# Fitting a nanobody to a helix-turn-helix protein

The site on this target, a helix-turn-helix domain-containing protein from Betaproteobacteria, mixes greasy side chains with charged ones. A binder has to cover leucines, a methionine and other nonpolar groups without stranding the nearby acids and arginine away from both water and a partner.

Target sequence: MKGIVMNAPMELLKKSDVCELLNISARCLEYMVKEARFPPPVRVGRFNYWSAKAIDRWRARCFGAQENWAP

Starting nanobody: QVQLVESGGGSVQAGGSLRLSCAASGSISNIFLMGWYRQAPGKQRELVAAIFSSGGTLYADFVKGRFTISRDNAKNTVYLQMNSLKPEDTAVYYCKAYQASASDPFVVYKYWGQGTQVTVSS

Folding the sequences together gives this model.
């Protein structure tokens, strides 16, 4: 039986992981997504997933101008 | 499969500094996120700081400007430089690592260190 061959690991976080990482409630996270202030998840089965890359990119967009400032 | 060993905790006076270290060993491939959490007596464990493999960082609101997370990739070690310490920073500080599974794209392993006590007296 052929399975899916993983050439590179996926770096995924469940809703509970994201809530823990951001120090926020699930309800707060849901509102942030609904308001388009946080990337939406991908639903797989009964779980919503966020990639670590999506969260990192969100962080960079929130602080990118500050981080890239030069005199 | 991954062991996290914290060090650098201790007692300091308010306004003092400490540097925490978390060394990762074992099967450390595919660790993509590491961070520091803390738990004070009677409180829930909360994020202090996290660092992505890209070098991007997140800080809890209460930390702003006082703590710095960094990573030495050659040593597989994450540091938390803690300056301007306050009594409310007194807690057990835990290192956490997230490791992607090589065989199942929807599995992420999470590892915690045993914790290191930080005590800040006024």
């Amino acid at each position: 039986m052929k399975g899916i061959v993983m050439n590179a690991p996926m770096e995924l976080l469940k809703k509970s992981d994201v809530c823990e990482l951001l120090n926020i409630s699930a309800r707060c996270l849901e509102y942030m997504v609904k308001e388009a202030r946080f990337p939406p998840p991908v639903r797989v089965g009964r779980f919503n997933y966020w990639s670590a890359k999506a969260i990192d990119r969100w962080r960079a967009r929130c602080f990118g101008a500050q981080e890239n400032w030069a005199p | 499969q991954v062991q996290l060993v914290e060090s650098g905790g201790g007692s300091v006076q308010a306004g003092g500094s400490l540097r925490l270290s978390c060394a990762a060993s074992g099967s450390i491939s595919n660790i993509f996120l590491m961070g520091w959490y803390r738990q004070a007596p009677g409180k829930q464990r909360e994020l202090v700081a996290a660092i992505f493999s890209s070098g991007g960082t997140l800080y809890a609101d209460f930390v702003k400007g006082r703590f710095t997370i960094s990573r030495d990739n050659a040593k597989n070690t994450v540091y938390l430089q803690m300056n301007s310490l306050k009594p409310e920073d007194t807690a057990v500080y835990y290192c956490k690592a997230y490791q992607a599974s090589a065989s199942d794209p929807f599995v992420v392993y999470k590892y915690w260190g045993q914790g290191t006590q930080v005590t800040v007296s006024s």

Numbering runs sequentially along each chain and follows no antibody scheme. All structures here were computed, and every effect reflects a model's assessment of the interface rather than a measurement. Each variant was made from the running best and compared with it.

## The CDR3 tip and the central face

The first variant combined M34V and F106Y. The nanobody's M34, in CDR1, had no steady contact with the target, while F106, in CDR3, rested against target L12, V44 and Y49. The pair was predicted to boost binding and became the running best.

V34 also stayed off the target. Y106 kept the old contacts and added target M10, and nanobody L33 reached target L13. A smaller residue at 34 may have let CDR1 settle differently, but this variant could not apportion the gain between the edits.

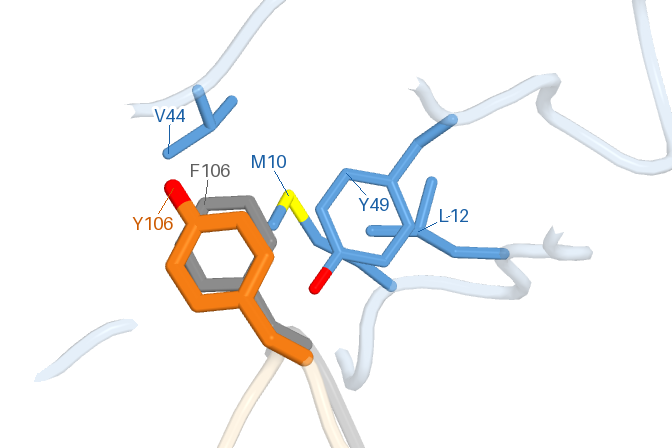
F106Y beside target M10, L12, V44 and Y49, with the old side chain in gray, the new one in orange and target residues in blue. Only one of the repeated predictions is pictured each time, with dashes for its possible hydrogen bonds; a bond that most other predictions lack is treated as absent in the text.

Next came F32V with F52E. In CDR1, F32 lay against target E11, L13 and A52, and in CDR2, F52 covered target A52, I55 and D56. The variant was far less likely to bind, by the model, which could not place it reliably. Both rings were gone from around target A52, and a glutamate would have faced the like charge of target D56. Either edit could have been responsible.

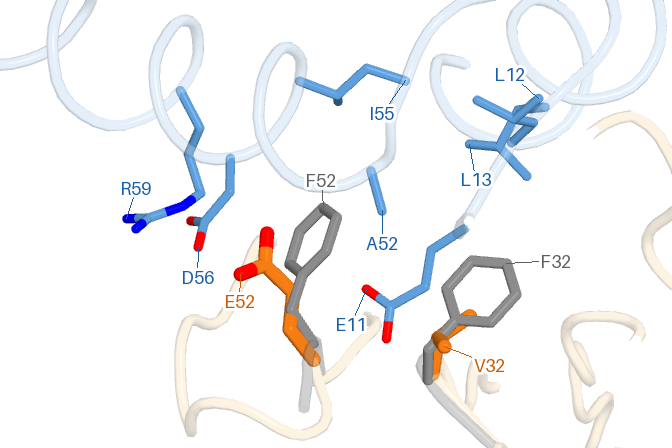
F32V and F52E laid onto the earlier pose, near target E11, L13, A52, I55 and D56.

A50L and K96I were tried together. CDR2's A50 only grazed target L21, whereas CDR3's K96 lay against target E20 and formed a salt bridge with it. This was predicted to be severely damaging, and no dependable pose emerged. Isoleucine cannot pair with an acid, and leucine may have been too large for the space at 50, though the two effects were not separated.

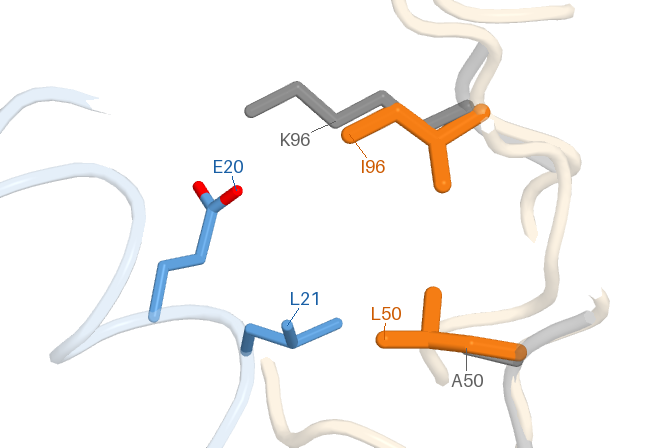
A50L and K96I laid onto the earlier pose, with target E20 and L21.

Y106F removed the hydroxyl from the ring that touched target M10, L12, V44 and Y49. The reversion was predicted to be tolerated, with no real change, and the running best kept Y106. Phenylalanine made the same contacts, including M10. The hydroxyl therefore seemed dispensable, which hinted that M34V had contributed to the earlier gain.

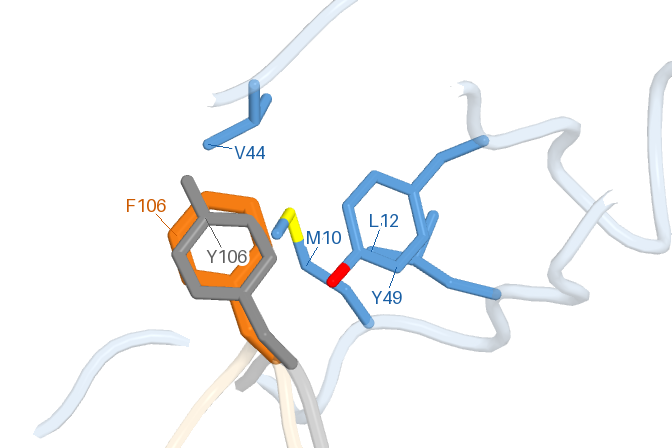
Y106F among target M10, L12, V44 and Y49.

Y106Q put a flexible amide in place of that same ring. It ranked about level with the running best and was not adopted. Q106 touched only target V44, and nanobody K110 came close to the like charge of target K14. The contacts did not explain why so little changed, but this patch apparently did not require an aromatic residue.

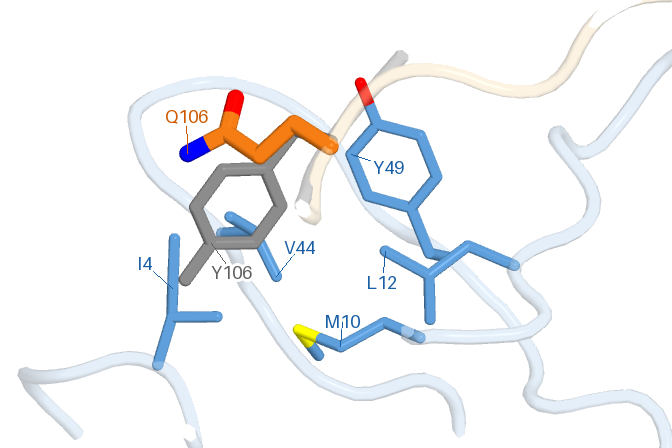
Y106Q with target I4, M10, L12, V44 and Y49.

Y98W enlarged a CDR3 residue that had leaned on target L13 and D17 and hydrogen-bonded to target E20. Predicted binding was essentially unchanged, so tyrosine stayed. W98 touched target L13 and L21 but gave up D17 and the bond to E20, and the backbone hydrogen bond between nanobody L47 and target N23 also disappeared. Added nonpolar coverage may have offset the polar losses.

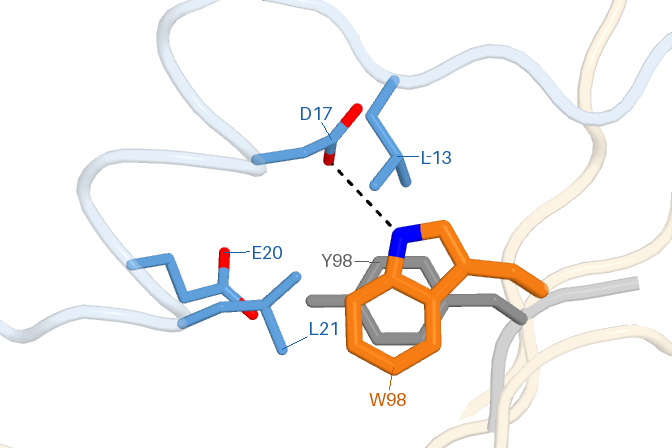
Y98W near target L13, D17, E20 and L21.

## CDR2 and CDR1 along the target helices

G56L added a side chain where a CDR2 glycine had only brushed target D56 and R59. It ranked far worse, and the model found no convincing arrangement for the complex. A bulky hydrocarbon may have been a poor neighbor for those charges, since it could displace water without offering a polar partner.

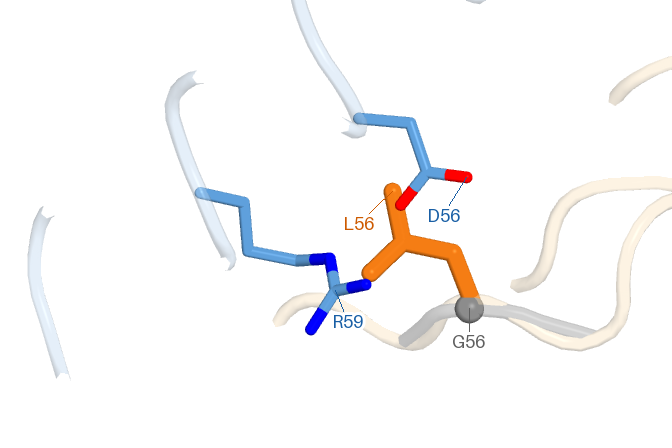
G56L laid onto the earlier pose, beside target D56 and R59.

The next variant carried L58F and P105F. CDR2's L58 sat against target L21 and R59, and CDR3's P105 against target M10. Together the edits were predicted to diminish binding. Both rings kept the old contacts and reached further, F58 to target L22 and F105 to target M6. The extra contact may have come at the price of crowding at 58 or of losing proline's restraint on CDR3.

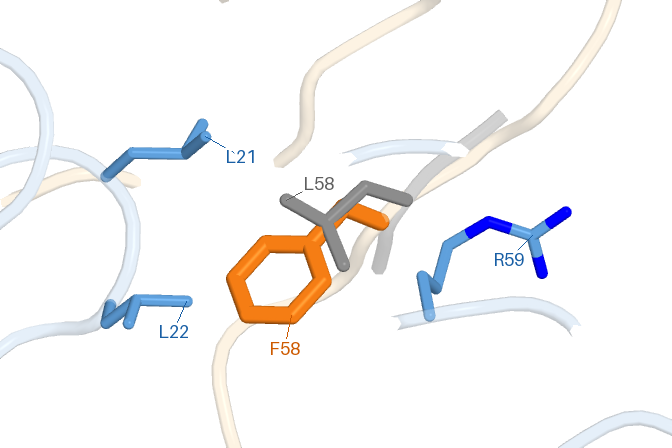
L58F with target L21, L22 and R59.

L33I moved the branch point of a CDR1 side chain that touched target L13 and L21. The model judged this variant less likely to bind. I33 retained only L21, while nanobody L47 lost target L21 and nanobody F52 lost target A52. Branching next to the backbone plausibly disturbed the fit of the surrounding residues, even though size and greasiness were unchanged.

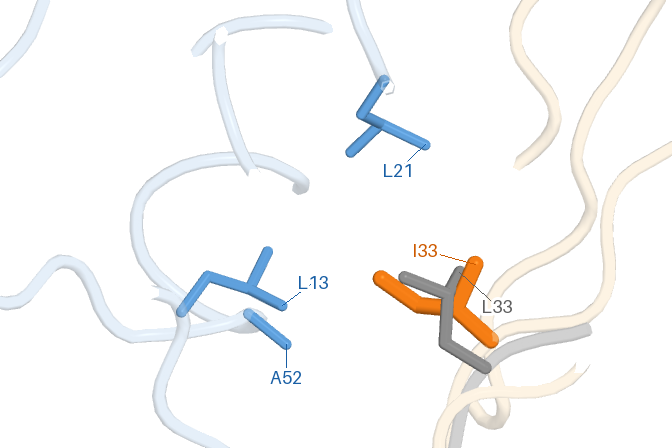
L33I near target L13, L21 and A52.

G56D and L58I then altered CDR2 at the glycine skirting target D56 and R59 and at the leucine resting on target L21 and R59. The combination was predicted to diminish binding sharply. The new aspartate formed a salt bridge with target R59 but also pressed against the like-charged target D56. I58 kept leucine's partners. Charge repulsion and a poorer fit at 58 were both candidates, and this variant alone could not distinguish them.

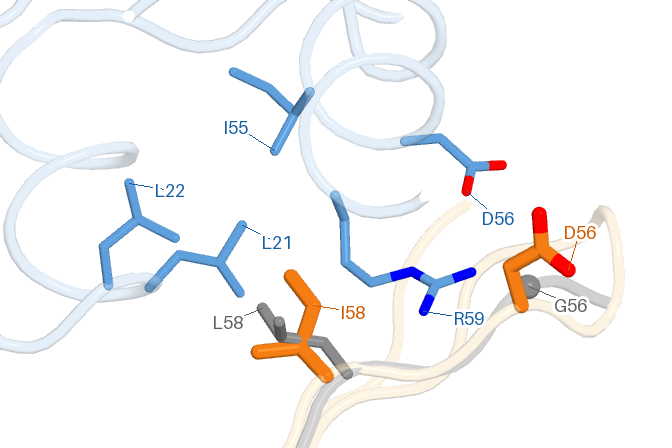
G56D and L58I with target L21, L22, I55, D56 and R59.

F32I replaced just the ring lying across target E11, L13 and A52. It ranked far worse and yielded no trustworthy pose. As a single edit, it showed that hydrophobicity alone did not satisfy the model here. The broad, flat phenyl ring probably spanned these residues in a way that a shorter, branched chain could not.

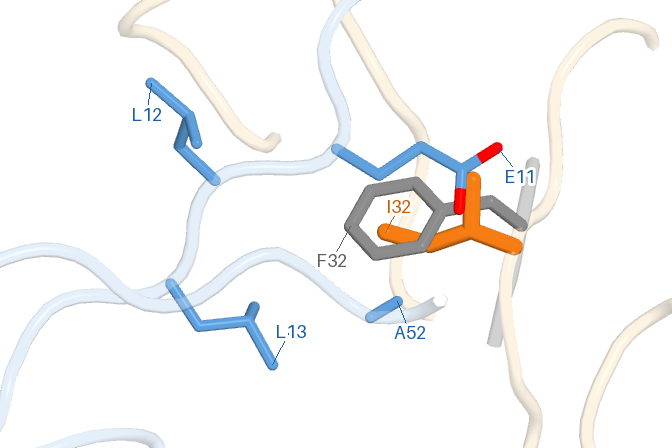
F32I laid onto the earlier pose, near target E11, L12, L13 and A52.

## Backbone contacts and the flanks of the interface

T57P changed a CDR2 residue whose contact with the target was a backbone hydrogen bond to R59. The edit was predicted to be advantageous and joined the running best. P57 kept that bond and added no contacts. Proline has no backbone NH, but its carbonyl can still accept a hydrogen bond, and its ring may have held the backbone in a suitable shape.

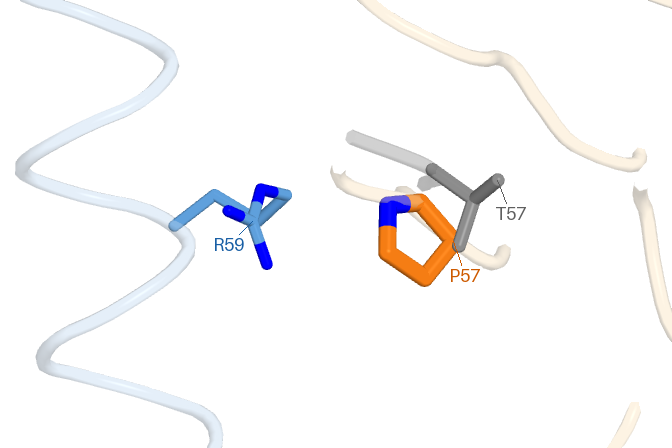
T57P beside target R59.

V108T swapped a methyl for a hydroxyl on a CDR3 residue that had rested against target L12. This variant ranked better and became the running best. In place of the nonpolar contact, T108 hydrogen-bonded to the backbone of target L12. Threonine is close to valine in shape, so it probably supplied a partner for an accessible peptide group with little rearrangement.

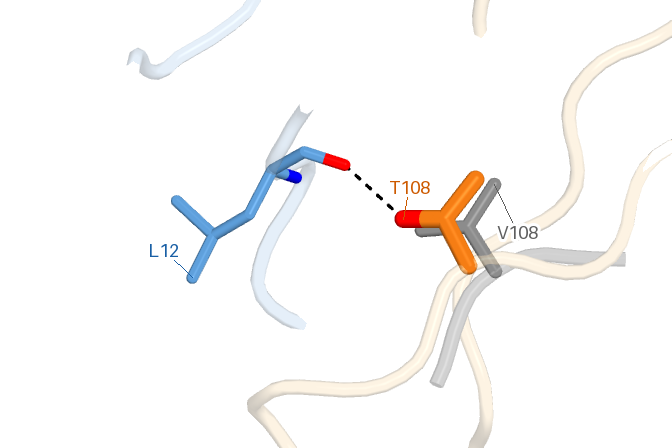
V108T beside target L12.

L58T was paired with K110N. The nanobody's L58 had covered target L21 and R59, while CDR3's K110 lay along target D17 and formed a salt bridge with it. By the model, binding became much less likely, and the pose was left uncertain. Less nonpolar cover at 58 and the loss of a positive charge at 110 could each have hurt.

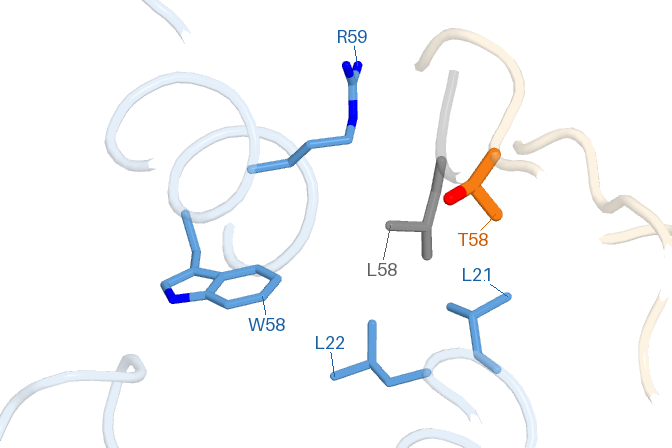
L58T with target L21, L22, W58 and R59.

N30G and F32L both fell in CDR1, where N30 touched target P9 and F32 touched target E11, L13 and A52. The predicted damage was large. G30 had no steady contact, and L32 kept E11 and A52 but missed L13. Nanobody Y98 gained target D17, but L47 lost its bond to target N23 and F52 lost target A52. This fitted a need for the ring at 32, although the glycine may have shared the blame.

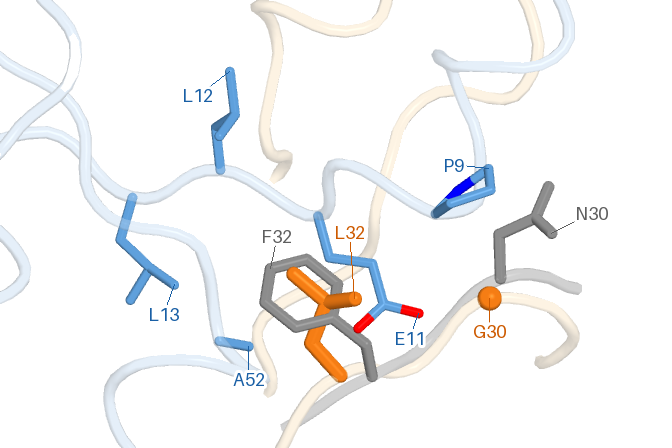
N30G and F32L near target P9, E11, L12, L13 and A52.

G56D was then tried alone, at the glycine lightly touching target D56 and R59. It was predicted to be tolerated, without a gain, and glycine was retained. The aspartate touched both residues, and its salt bridge to target R59 may have been cancelled by repulsion from target D56. So the position could accept a side chain, which cast suspicion on L58I in the earlier pair. That comparison was imperfect, because the running best had since acquired T108 and the adjacent P57.

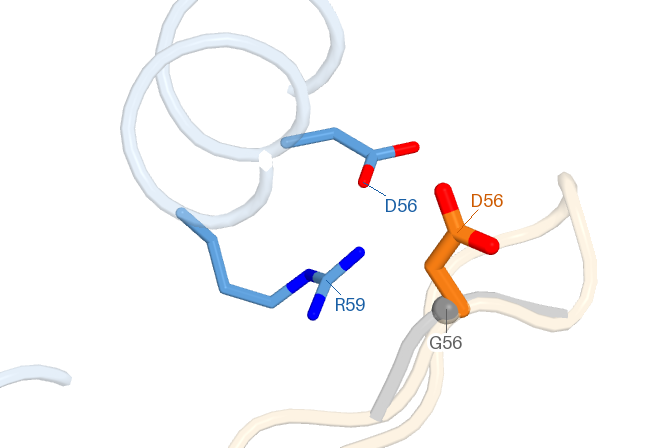
G56D with target D56 and R59.

L33M and K96G changed the leucine that now touched only target L21 and the lysine paired with target E20. The variant ranked worse and was set aside. M33 reached both target L13 and L21, while G96 made no steady contact. Nanobody R45 took up a salt bridge with target E20, and Y98 touched and hydrogen-bonded to target D17. Meanwhile N30, F52 and Y106 lost target P9, A52 and Y49, respectively. The substitute salt bridge may have softened the loss of lysine, but neither edit was tested alone.

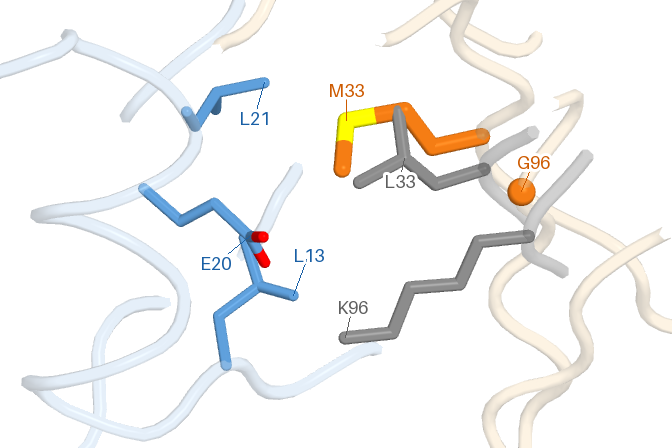
L33M and K96G near target L13, E20 and L21.

## What the target asks of a binder

The best design overall carried M34V, T57P, F106Y and V108T. It ranked far better than the start, and its predicted interface was confident.

Final nanobody: QVQLVESGGGSVQAGGSLRLSCAASGSISNIFLVGWYRQAPGKQRELVAAIFSSGGPLYADFVKGRFTISRDNAKNTVYLQMNSLKPEDTAVYYCKAYQASASDPYVTYKYWGQGTQVTVSS

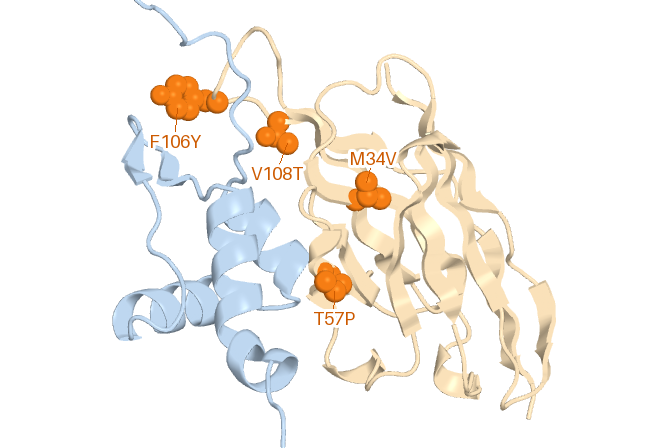
The final complex, with the target in pale blue, the nanobody in pale orange and side chains that differ from the start as orange spheres.

The predictions favored a closely fitted nonpolar center, with phenylalanine at nanobody position 32 over target E11, L13 and A52, and leucine at 33 against target L21. They also supported keeping F52 over target A52 and I55, and L58 against target L21 and R59, although those positions were changed only in paired edits. The same caveat applied to K96 and K110, the partners of target E20 and D17.

Around that center, the model preferred proline at nanobody position 57 and threonine at 108, where it could bond to the backbone of target L12. Valine at 34 was favored as part of a pair. Position 106 accepted tyrosine, phenylalanine or glutamine, 98 accepted tyrosine or tryptophan, and 56 accepted glycine or, on its own, aspartate.

The predictions argued against aliphatic replacements for F32, isoleucine at 33, leucine at 56 and removal of the interface lysines. They also gave little reason to add bulk just to touch more of the target, since the larger rings tried at 58, 98 and 105 reached new residues without improving the ranking.